Designing a nanobody against the nickel regulator NikR

NikR is a nickel-responsive transcriptional regulator, and the version targeted here comes from Methanobacterium spitsbergense. The site is a stretch of helix together with part of a nearby strand, and the binder is a nanobody of 118 residues.

The target sequence, which may cover only one domain of the protein: MSLPTKLLNKFDNMLGDRRYRSRSNGVQDAMKNYIEQYESINEIKGEEVGTIFILYDHHSRVLENIICIQNEYHMYINSVMHTHVTDNQSLEVIIVKGDIKYITNISDKLMGLNGVEEVKLTTILIDSK

The starting nanobody: EVQLVESGGGLVQPGGSLRLSCTASGMTFDNYLIGWYRQAPGNQRELAATITSSGIIYYADSVKGRFTISRDKNTVYLQMNSLKPEDTAVYYCHLLIFEDGEPKGEYWGQGTQVTVSS

Predicted complex (target, then binder):
């Protein structure tokens, strides 16, 4: 596995501060924590409400693909806002509500589009019993 | 074959209103966008408003609050209120069809002129 030197140096410094015995043990813990964070999202029950921020190139036709994904997942979309932010970029904000699994699918599909520069998903659990 | 029939353009004074309509015939698709692009002289064609088969609506910033898109079966309407000289353009009905998440067809109307002038 090849990693950037600056990243490894920062990581090694943190490992020293946290008294890890080896880089391998530190990497193992980092991977475990990342996997556990992913798995805890999939174990959450109830509905979530959230926002998807989408930064995209408005000179491309990617907006049509964004709207197509919104149509496919229309039952999870509450509202949509759109604005220009620079000469070449627009921001769309989508209010979503539903099962986190499907909300995450929307975010993942959007991130895969050519012409989408950034996607940020933030959610809040609203029905935890 | 899909055909788009547009109507409703014309000459109007600033602050006036027009209603465009577009009827899509030969259409049997479950997933699509239908709406309007516009092209002013010397400019690129831009999306003004569109509505999906499930009712998701988009408006360009320049028309928000003044234009209203709606759909009744295979006919889409664009109500244009508080028209400005900057709205002067050829308005093209546009249909984009998707199957299995993939674009499968794109159709354009012949265009209708909207002129806003005193």
């Amino acid at each position: 596995m090849s990693l950037p030197t600056k990243l490894l140096n920062k990581f090694d410094n943190m490992l020293g501060d946290r008294r890890y015995r080896s880089r391998s043990n530190g990497v193992q813990d980092a991977m475990k924590n990342y996997i556990e964070q992913y798995e805890s999202i999939n174990e959450i029950k109830g509905e979530e409400v959230g926002t998807i921020f989408i930064l995209y190139d408005h000179h491309s036709r990617v907006l049509e693909n964004i709207i197509c994904i919104q149509n496919e997942y229309h039952m999870y979309i509450n509202s949509v806002m759109h604005t220009h932010v620079t000469d070449n970029q627009s921001l769309e904000v989508i209010i979503v509500k539903g099962d986190i699994k499907y909300i995450t699918n929307i975010s993942d599909k959007l991130m895969g589009l050519n012409g989408v520069e950034e996607v940020k998903l933030t959610t809040i659990l609203i029905d935890s019993k | 074959e899909v055909q788009l029939v547009e109507s409703g353009g014309g000459l109007v004074q600033p602050g006036g209103s027009l209603r465009l309509s577009c009827t899509a015939s030969g259409m049997t698709f479950d997933n699509y966008l239908i709406g309007w692009y516009r092209q002013a002289p010397g400019n690129q064609r831009e999306l003004a408003a569109t509505i999906t088969s499930s009712g998701i609506i988009y408006y360009a910033d320049s028309v928000k609050g003044r234009f209203t898109i709606s759909r009744d079966k295979n006919t889409v309407y664009l109500q244009m209120n508080s028209l400005k000289p900057e709205d002067t353009a050829v308005y093209y009905c546009h249909l984009l069809i998707f199957e299995d998440g993939e674009p499968k067809g794109e159709y354009w109307g012949q265009g209708t002129q909207v002129t806003v002038s005193s």

Every structure and every effect on binding described here is computed, with nothing measured at the bench. Residues are numbered sequentially along each chain, not by an antibody scheme.

In the starting model, the binder's N31 in CDR1 and T52, S53 and S54 in CDR2 hydrogen bond to target N71. Binder L33, I56, Y58, L96 and F98 lie against the helix. The binder's framework reaches target E64 through Y37 and the strand through D61 and K64, while its E106 forms a salt bridge with target R61. Each round changes the template, meaning the best design so far.

Should S53→W be considered a gain-of-binding variant? No, it is predicted to lose binding. The serine in CDR2 hydrogen bonds to target N71, whereas tryptophan only grazes it. The neighbours suffer too: binder N31 and the backbone of S54 lose their bonds to N71, and S54 comes away from target H74. New packing by binder L33 and I56 apparently cannot make up for disturbing this polar cluster.

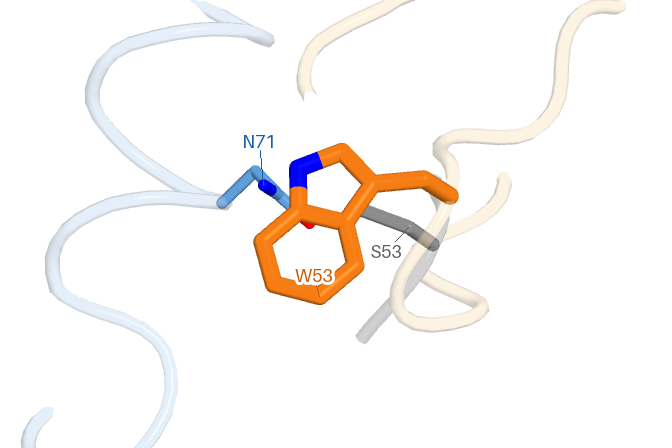
S53→W beside target N71, with the old side chain in gray, the new one in orange and the target in blue. Here and below, any dashes link polar atoms that lie close in one sampled model; the discussion ignores those that don't recur across predictions.

Up, down or flat: how does S53→T affect binding? Up, by prediction, and this becomes the template. The contacts do not explain the gain, since threonine gives up serine's hydrogen bond and makes only faint contact with target N71. Its small, branched side chain may help settle the loop.

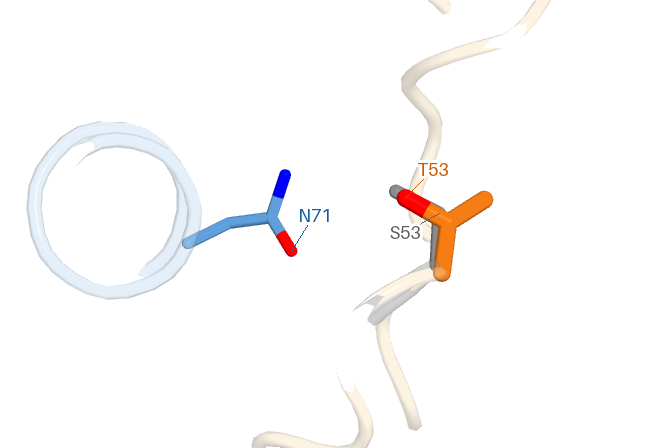
S53→T beside target N71.

What happens to binding if Y58→S is introduced? Predicted binding falls sharply. This CDR2 tyrosine rests on target L63 and I67 in the helix and H82 in the strand, spanning both parts of the site. With serine, the complex can no longer be modelled with confidence, probably because so short a side chain leaves that surface uncovered.

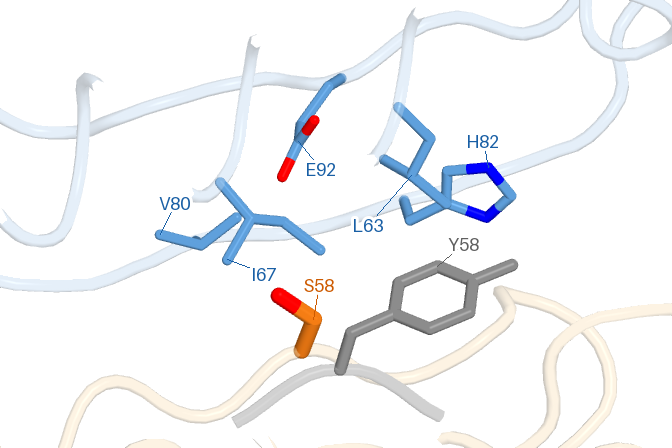
Y58→S with target L63, I67, V80, H82 and E92.

Does L33→R count as a gain of binding? No, the computed loss is large. The CDR1 leucine makes a hydrophobic contact with target I67, and the arginine variant has no reliable placement on the target. A long, charged side chain seems a poor match for this spot, even with the target's acidic E64 nearby.

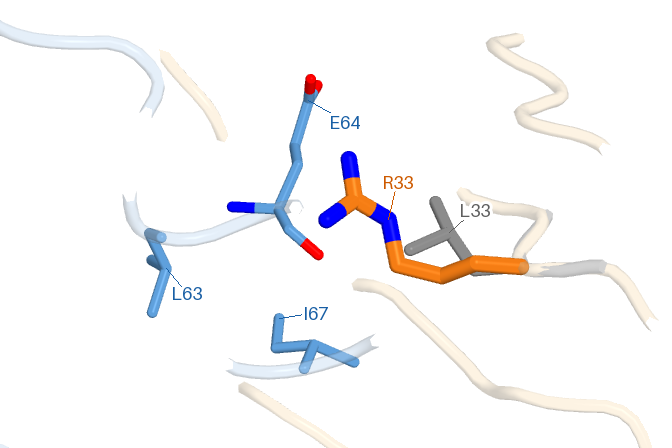
L33→R laid onto the template's pose, with target L63, E64 and I67.

Is binding up, down or flat with S54→N? Up in the model, and the replacement joins T53 in the template. Serine already hydrogen bonds to target N71 and touches H74. Asparagine keeps those contacts, packs against N71, and adds bonds to the N71 backbone and to H74, plausibly because its amide reaches farther and can both donate and accept. Elsewhere in CDR2, T53 now bonds to N71 and I56 settles against it.

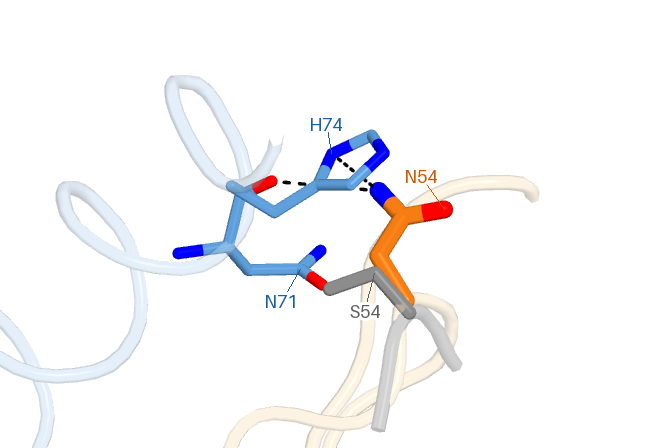
S54→N with target N71 and H74.

Suppose N31→F goes in: what happens to binding? It is expected to drop steeply. The CDR1 asparagine hydrogen bonds to target N71, which a phenyl ring cannot do, and no trustworthy bound structure emerges. The missing bond, the added bulk or both could be responsible.

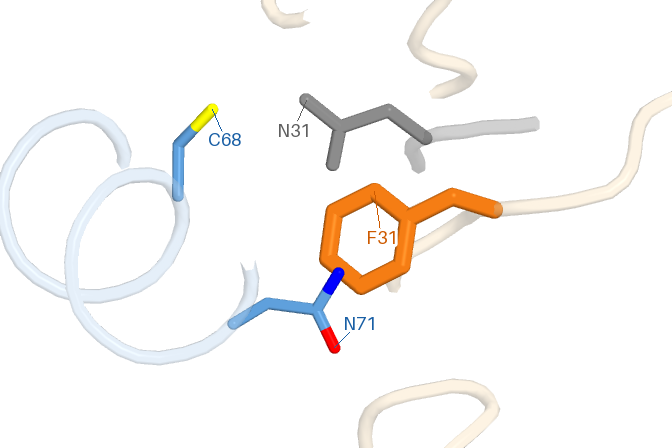
N31→F with target C68 and N71.

Is T52→S + F98→D a gain-of-binding variant? Yes, it is predicted to gain binding, and both replacements enter the template. In CDR2, serine bonds to and packs against target N71 just as threonine does. In CDR3, aspartate keeps phenylalanine's contact with target C68 and adds a hydrogen bond to N71. Packing also spreads, with binder L33 reaching target C68, I56 reaching target I67 and P103 reaching target N65. The new bond is an appealing explanation, but this round cannot divide the credit between the two replacements.

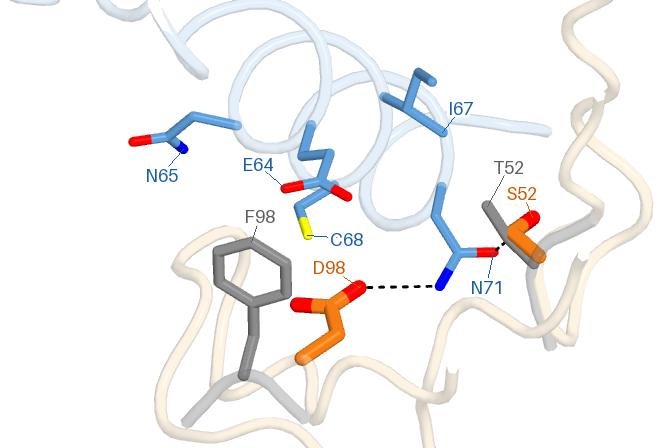
T52→S + F98→D with target E64, N65, I67, C68 and N71.

Up, down or flat for I56→N + D98→V? Predicted binding is far down. The CDR2 isoleucine lies across target I67, Q70, N71 and H74, while asparagine bonds to N71 but keeps only the packing on H74. Valine at binder position 98 still touches target C68 but cannot bond to N71. Binder N31 also loses its bond, and L33 and S52 lose some packing. Either replacement could be to blame.

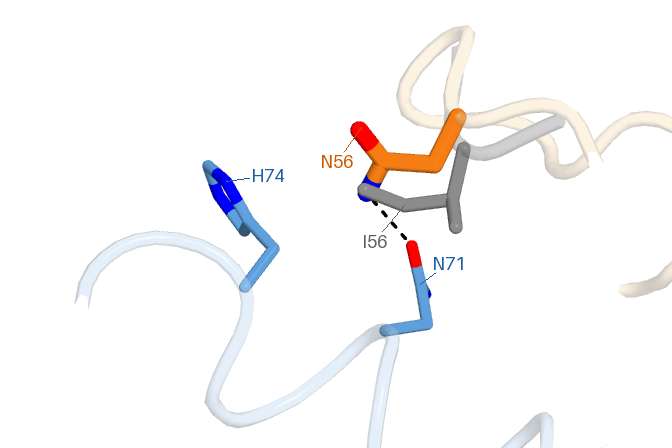
I56→N with target N71 and H74, the old binder laid onto the new pose.

What does introducing I56→Q + D98→Y do to binding? It decreases greatly in the prediction, and the nanobody has no convincing position on the target. The pair puts a polar group where binder I56 packs along the helix, and a large ring where D98 bonds to target N71. Both are plausible liabilities, though their effects cannot be separated here.

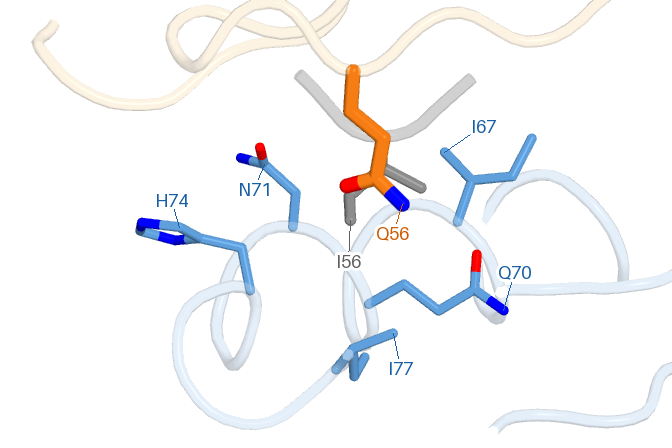
I56→Q with target I67, Q70, N71, H74 and I77.

Should N31→Q be called a gain of binding? No, the modelled effect is about neutral, so the template keeps N31. Glutamine carries the same amide on a longer arm and still bonds to target N71, although binder T53 loses its own bond there. Set beside the phenylalanine result, this suggests that a polar tip matters more than exact length.

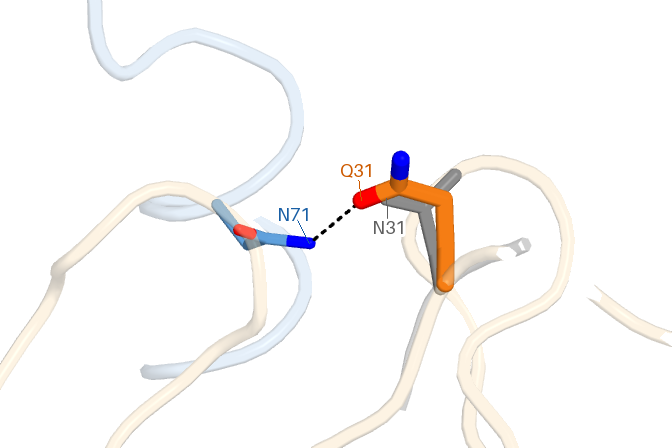
N31→Q beside target N71.

Does N54→H send binding up or down, or leave it flat? Roughly flat, as computed, and N54 stays. Histidine preserves the bond from the binder's backbone to target N71 and the packing on N71 and H74. It gives up asparagine's other bonds to N71 but makes one to H74, which the current template lacks. The trade appears to be about even.

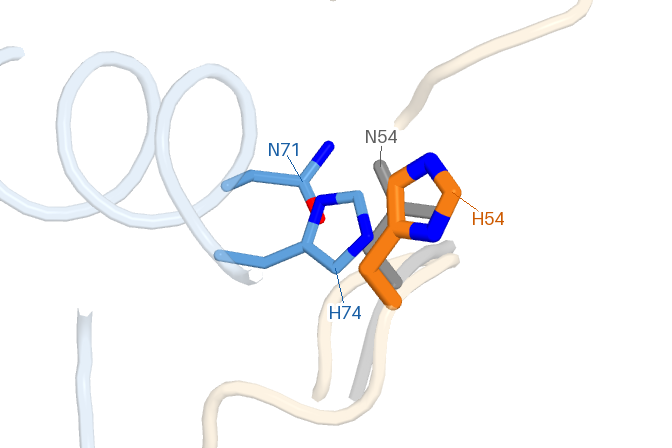
N54→H with target N71 and H74.

If T53→S + E106→A is introduced, what becomes of binding? A large decrease is predicted, with no dependable model of the complex. In the template, binder T53 bonds to target N71, and E106 in CDR3 pairs with target R61. Alanine cannot form that salt bridge, a likely cost, but the return to serine also undoes an earlier gain, so the loss cannot be assigned to E106 alone.

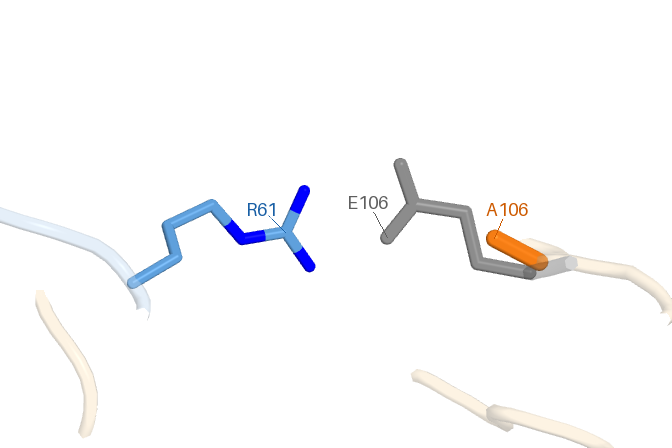
E106→A laid onto the template's pose, with target R61.

Would T53→I qualify as a gain of binding? No, it loses binding in the model. Isoleucine is branched like threonine but has no hydroxyl, and the hydrogen bond to target N71 gives way to a glancing touch. Binder N54 also loses its bond to the N71 backbone, and I56 leaves target I67. As with tryptophan, a larger, more hydrophobic residue seems to unsettle CDR2.

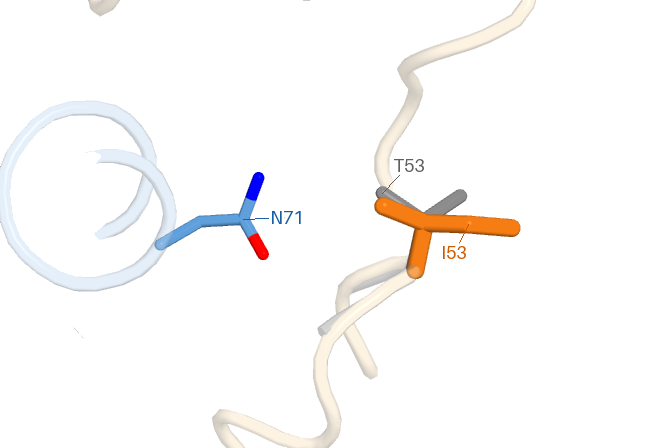
T53→I beside target N71.

Up, down or flat: where does L96→R take binding? Down, according to the prediction. Locally the change looks attractive, since the CDR3 leucine simply rests on target E64, while arginine adds a salt bridge to it, a hydrogen bond to N65 and packing on N65 and C68. But binder D98 loses its bond to target N71, binder D61 loses its bond to the target's H84 backbone, and P103 comes off N65. Making room for arginine may cost more than its contacts return.

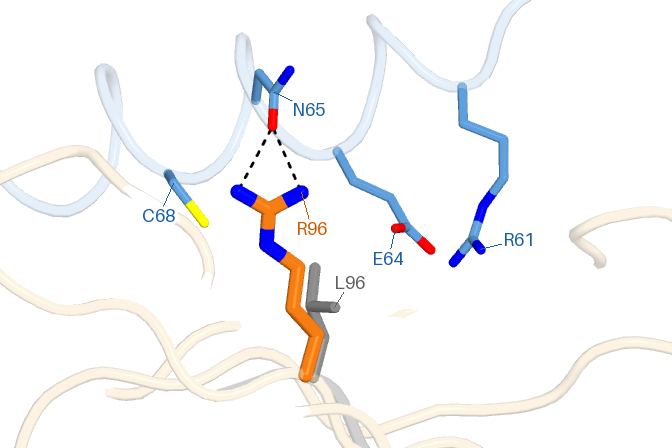
L96→R with target R61, E64, N65 and C68.

How does binding respond when D98→N is introduced? It is expected to decrease. Asparagine is nearly the same shape and still touches target C68, but the bond to N71 disappears. In the binder's framework, Y37 gains a bond to target R61 while D61 loses its hold on the H84 backbone. Aspartate's charged carboxylate may be the better acceptor for the N71 amide.

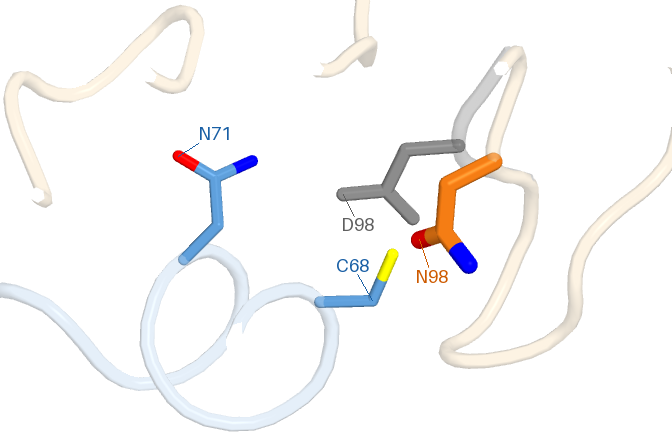
D98→N with target C68 and N71.

Can L33→A be considered a gain-of-binding variant? No, it is predicted to lose binding heavily, and its bound arrangement is uncertain. In the template, this leucine touches target E64, I67 and C68, a surface that alanine's methyl group is probably too small to cover. Together with the arginine result, this points to a need for both size and hydrophobic character.

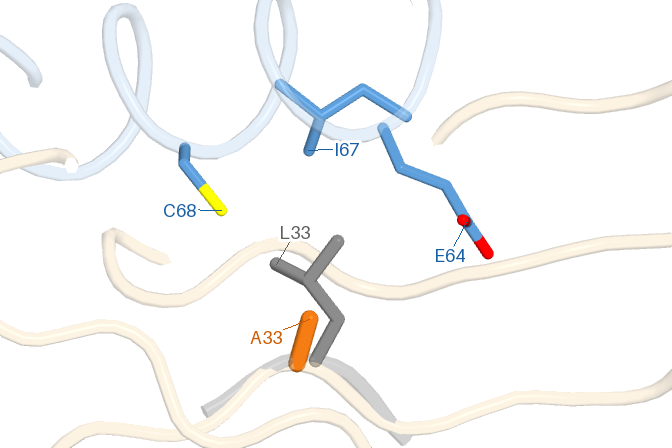
L33→A laid onto the template's pose, with target E64, I67 and C68.

With Y58→Q, is binding up, down or flat? Far down, by computation, and again the nanobody cannot be placed reliably. Glutamine is longer than the serine tried here earlier, but reach alone does not seem to replace the tyrosine. The broad aromatic face is likely what suits target L63, I67 and H82.

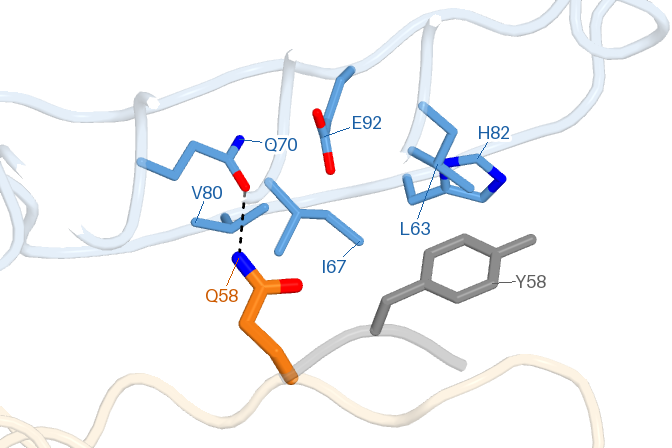
Y58→Q with target L63, I67, Q70, V80, H82 and E92.

What happens to binding with T53→N + I56→L? Predicted binding decreases, and the template is unchanged. Asparagine keeps the bond to target N71, but leucine touches only Q70, giving up isoleucine's contacts with target I67, N71 and H74. Binder N31 and N54 also lose contacts with N71, while the backbone of binder G101 gains a bond to target E72. Leucine's different branching may fit the helix less well, though the other replacement could contribute too.

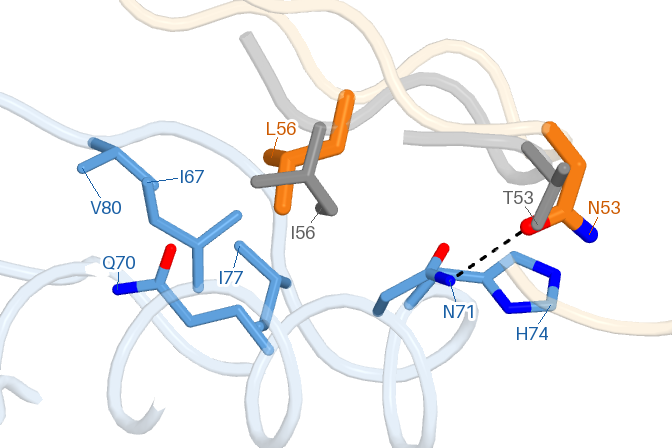
T53→N + I56→L with target I67, Q70, N71, H74, I77 and V80.

The best design overall is the template from the seventh round, carrying T52→S + S53→T + S54→N + F98→D. It is predicted to bind far better than the starting nanobody, and its interface is modelled with confidence.

Its sequence: EVQLVESGGGLVQPGGSLRLSCTASGMTFDNYLIGWYRQAPGNQRELAATISTNGIIYYADSVKGRFTISRDKNTVYLQMNSLKPEDTAVYYCHLLIDEDGEPKGEYWGQGTQVTVSS

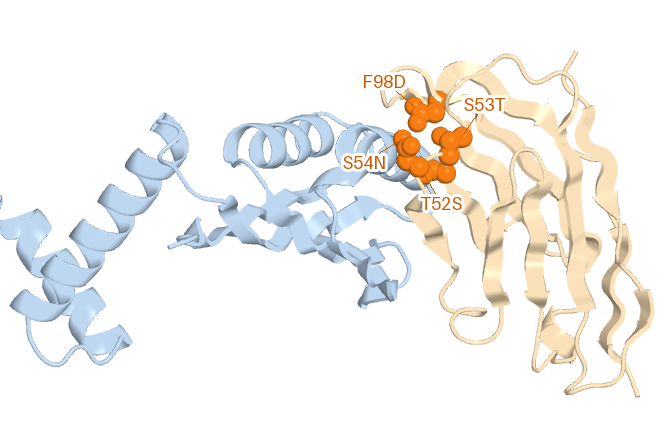
The whole final complex, with the target in pale blue, the binder in pale orange and the side chains that differ from the start as orange spheres.

The predictions favor a binder that surrounds target N71 with polar side chains, here N31, S52, T53, N54 and D98. Position 31 accepts either amide, and position 54 does about equally well with asparagine or histidine. Threonine fares best of the residues tried at 53, and aspartate beats asparagine at 98. Serine at 52 fits the cluster, though it is never tested alone. Large hydrophobic residues at 31 or 53 are best avoided.

Beside that cluster, the models favor hydrophobic cover around target I67. That means leucine at binder position 33 and tyrosine at 58, where every smaller or more polar substitute tried brings a large predicted loss. Isoleucine at 56 also looks worth keeping, although the evidence comes only from paired replacements.

Around the edges, the favored design keeps binder L96 against target E64, its framework bonds to E64 and the strand, and an acidic residue at 106 facing target R61, again tested only in a pair. Across the site, the predictions suggest avoiding replacements that win contacts of their own while pulling their neighbours away from N71 and the helix around it.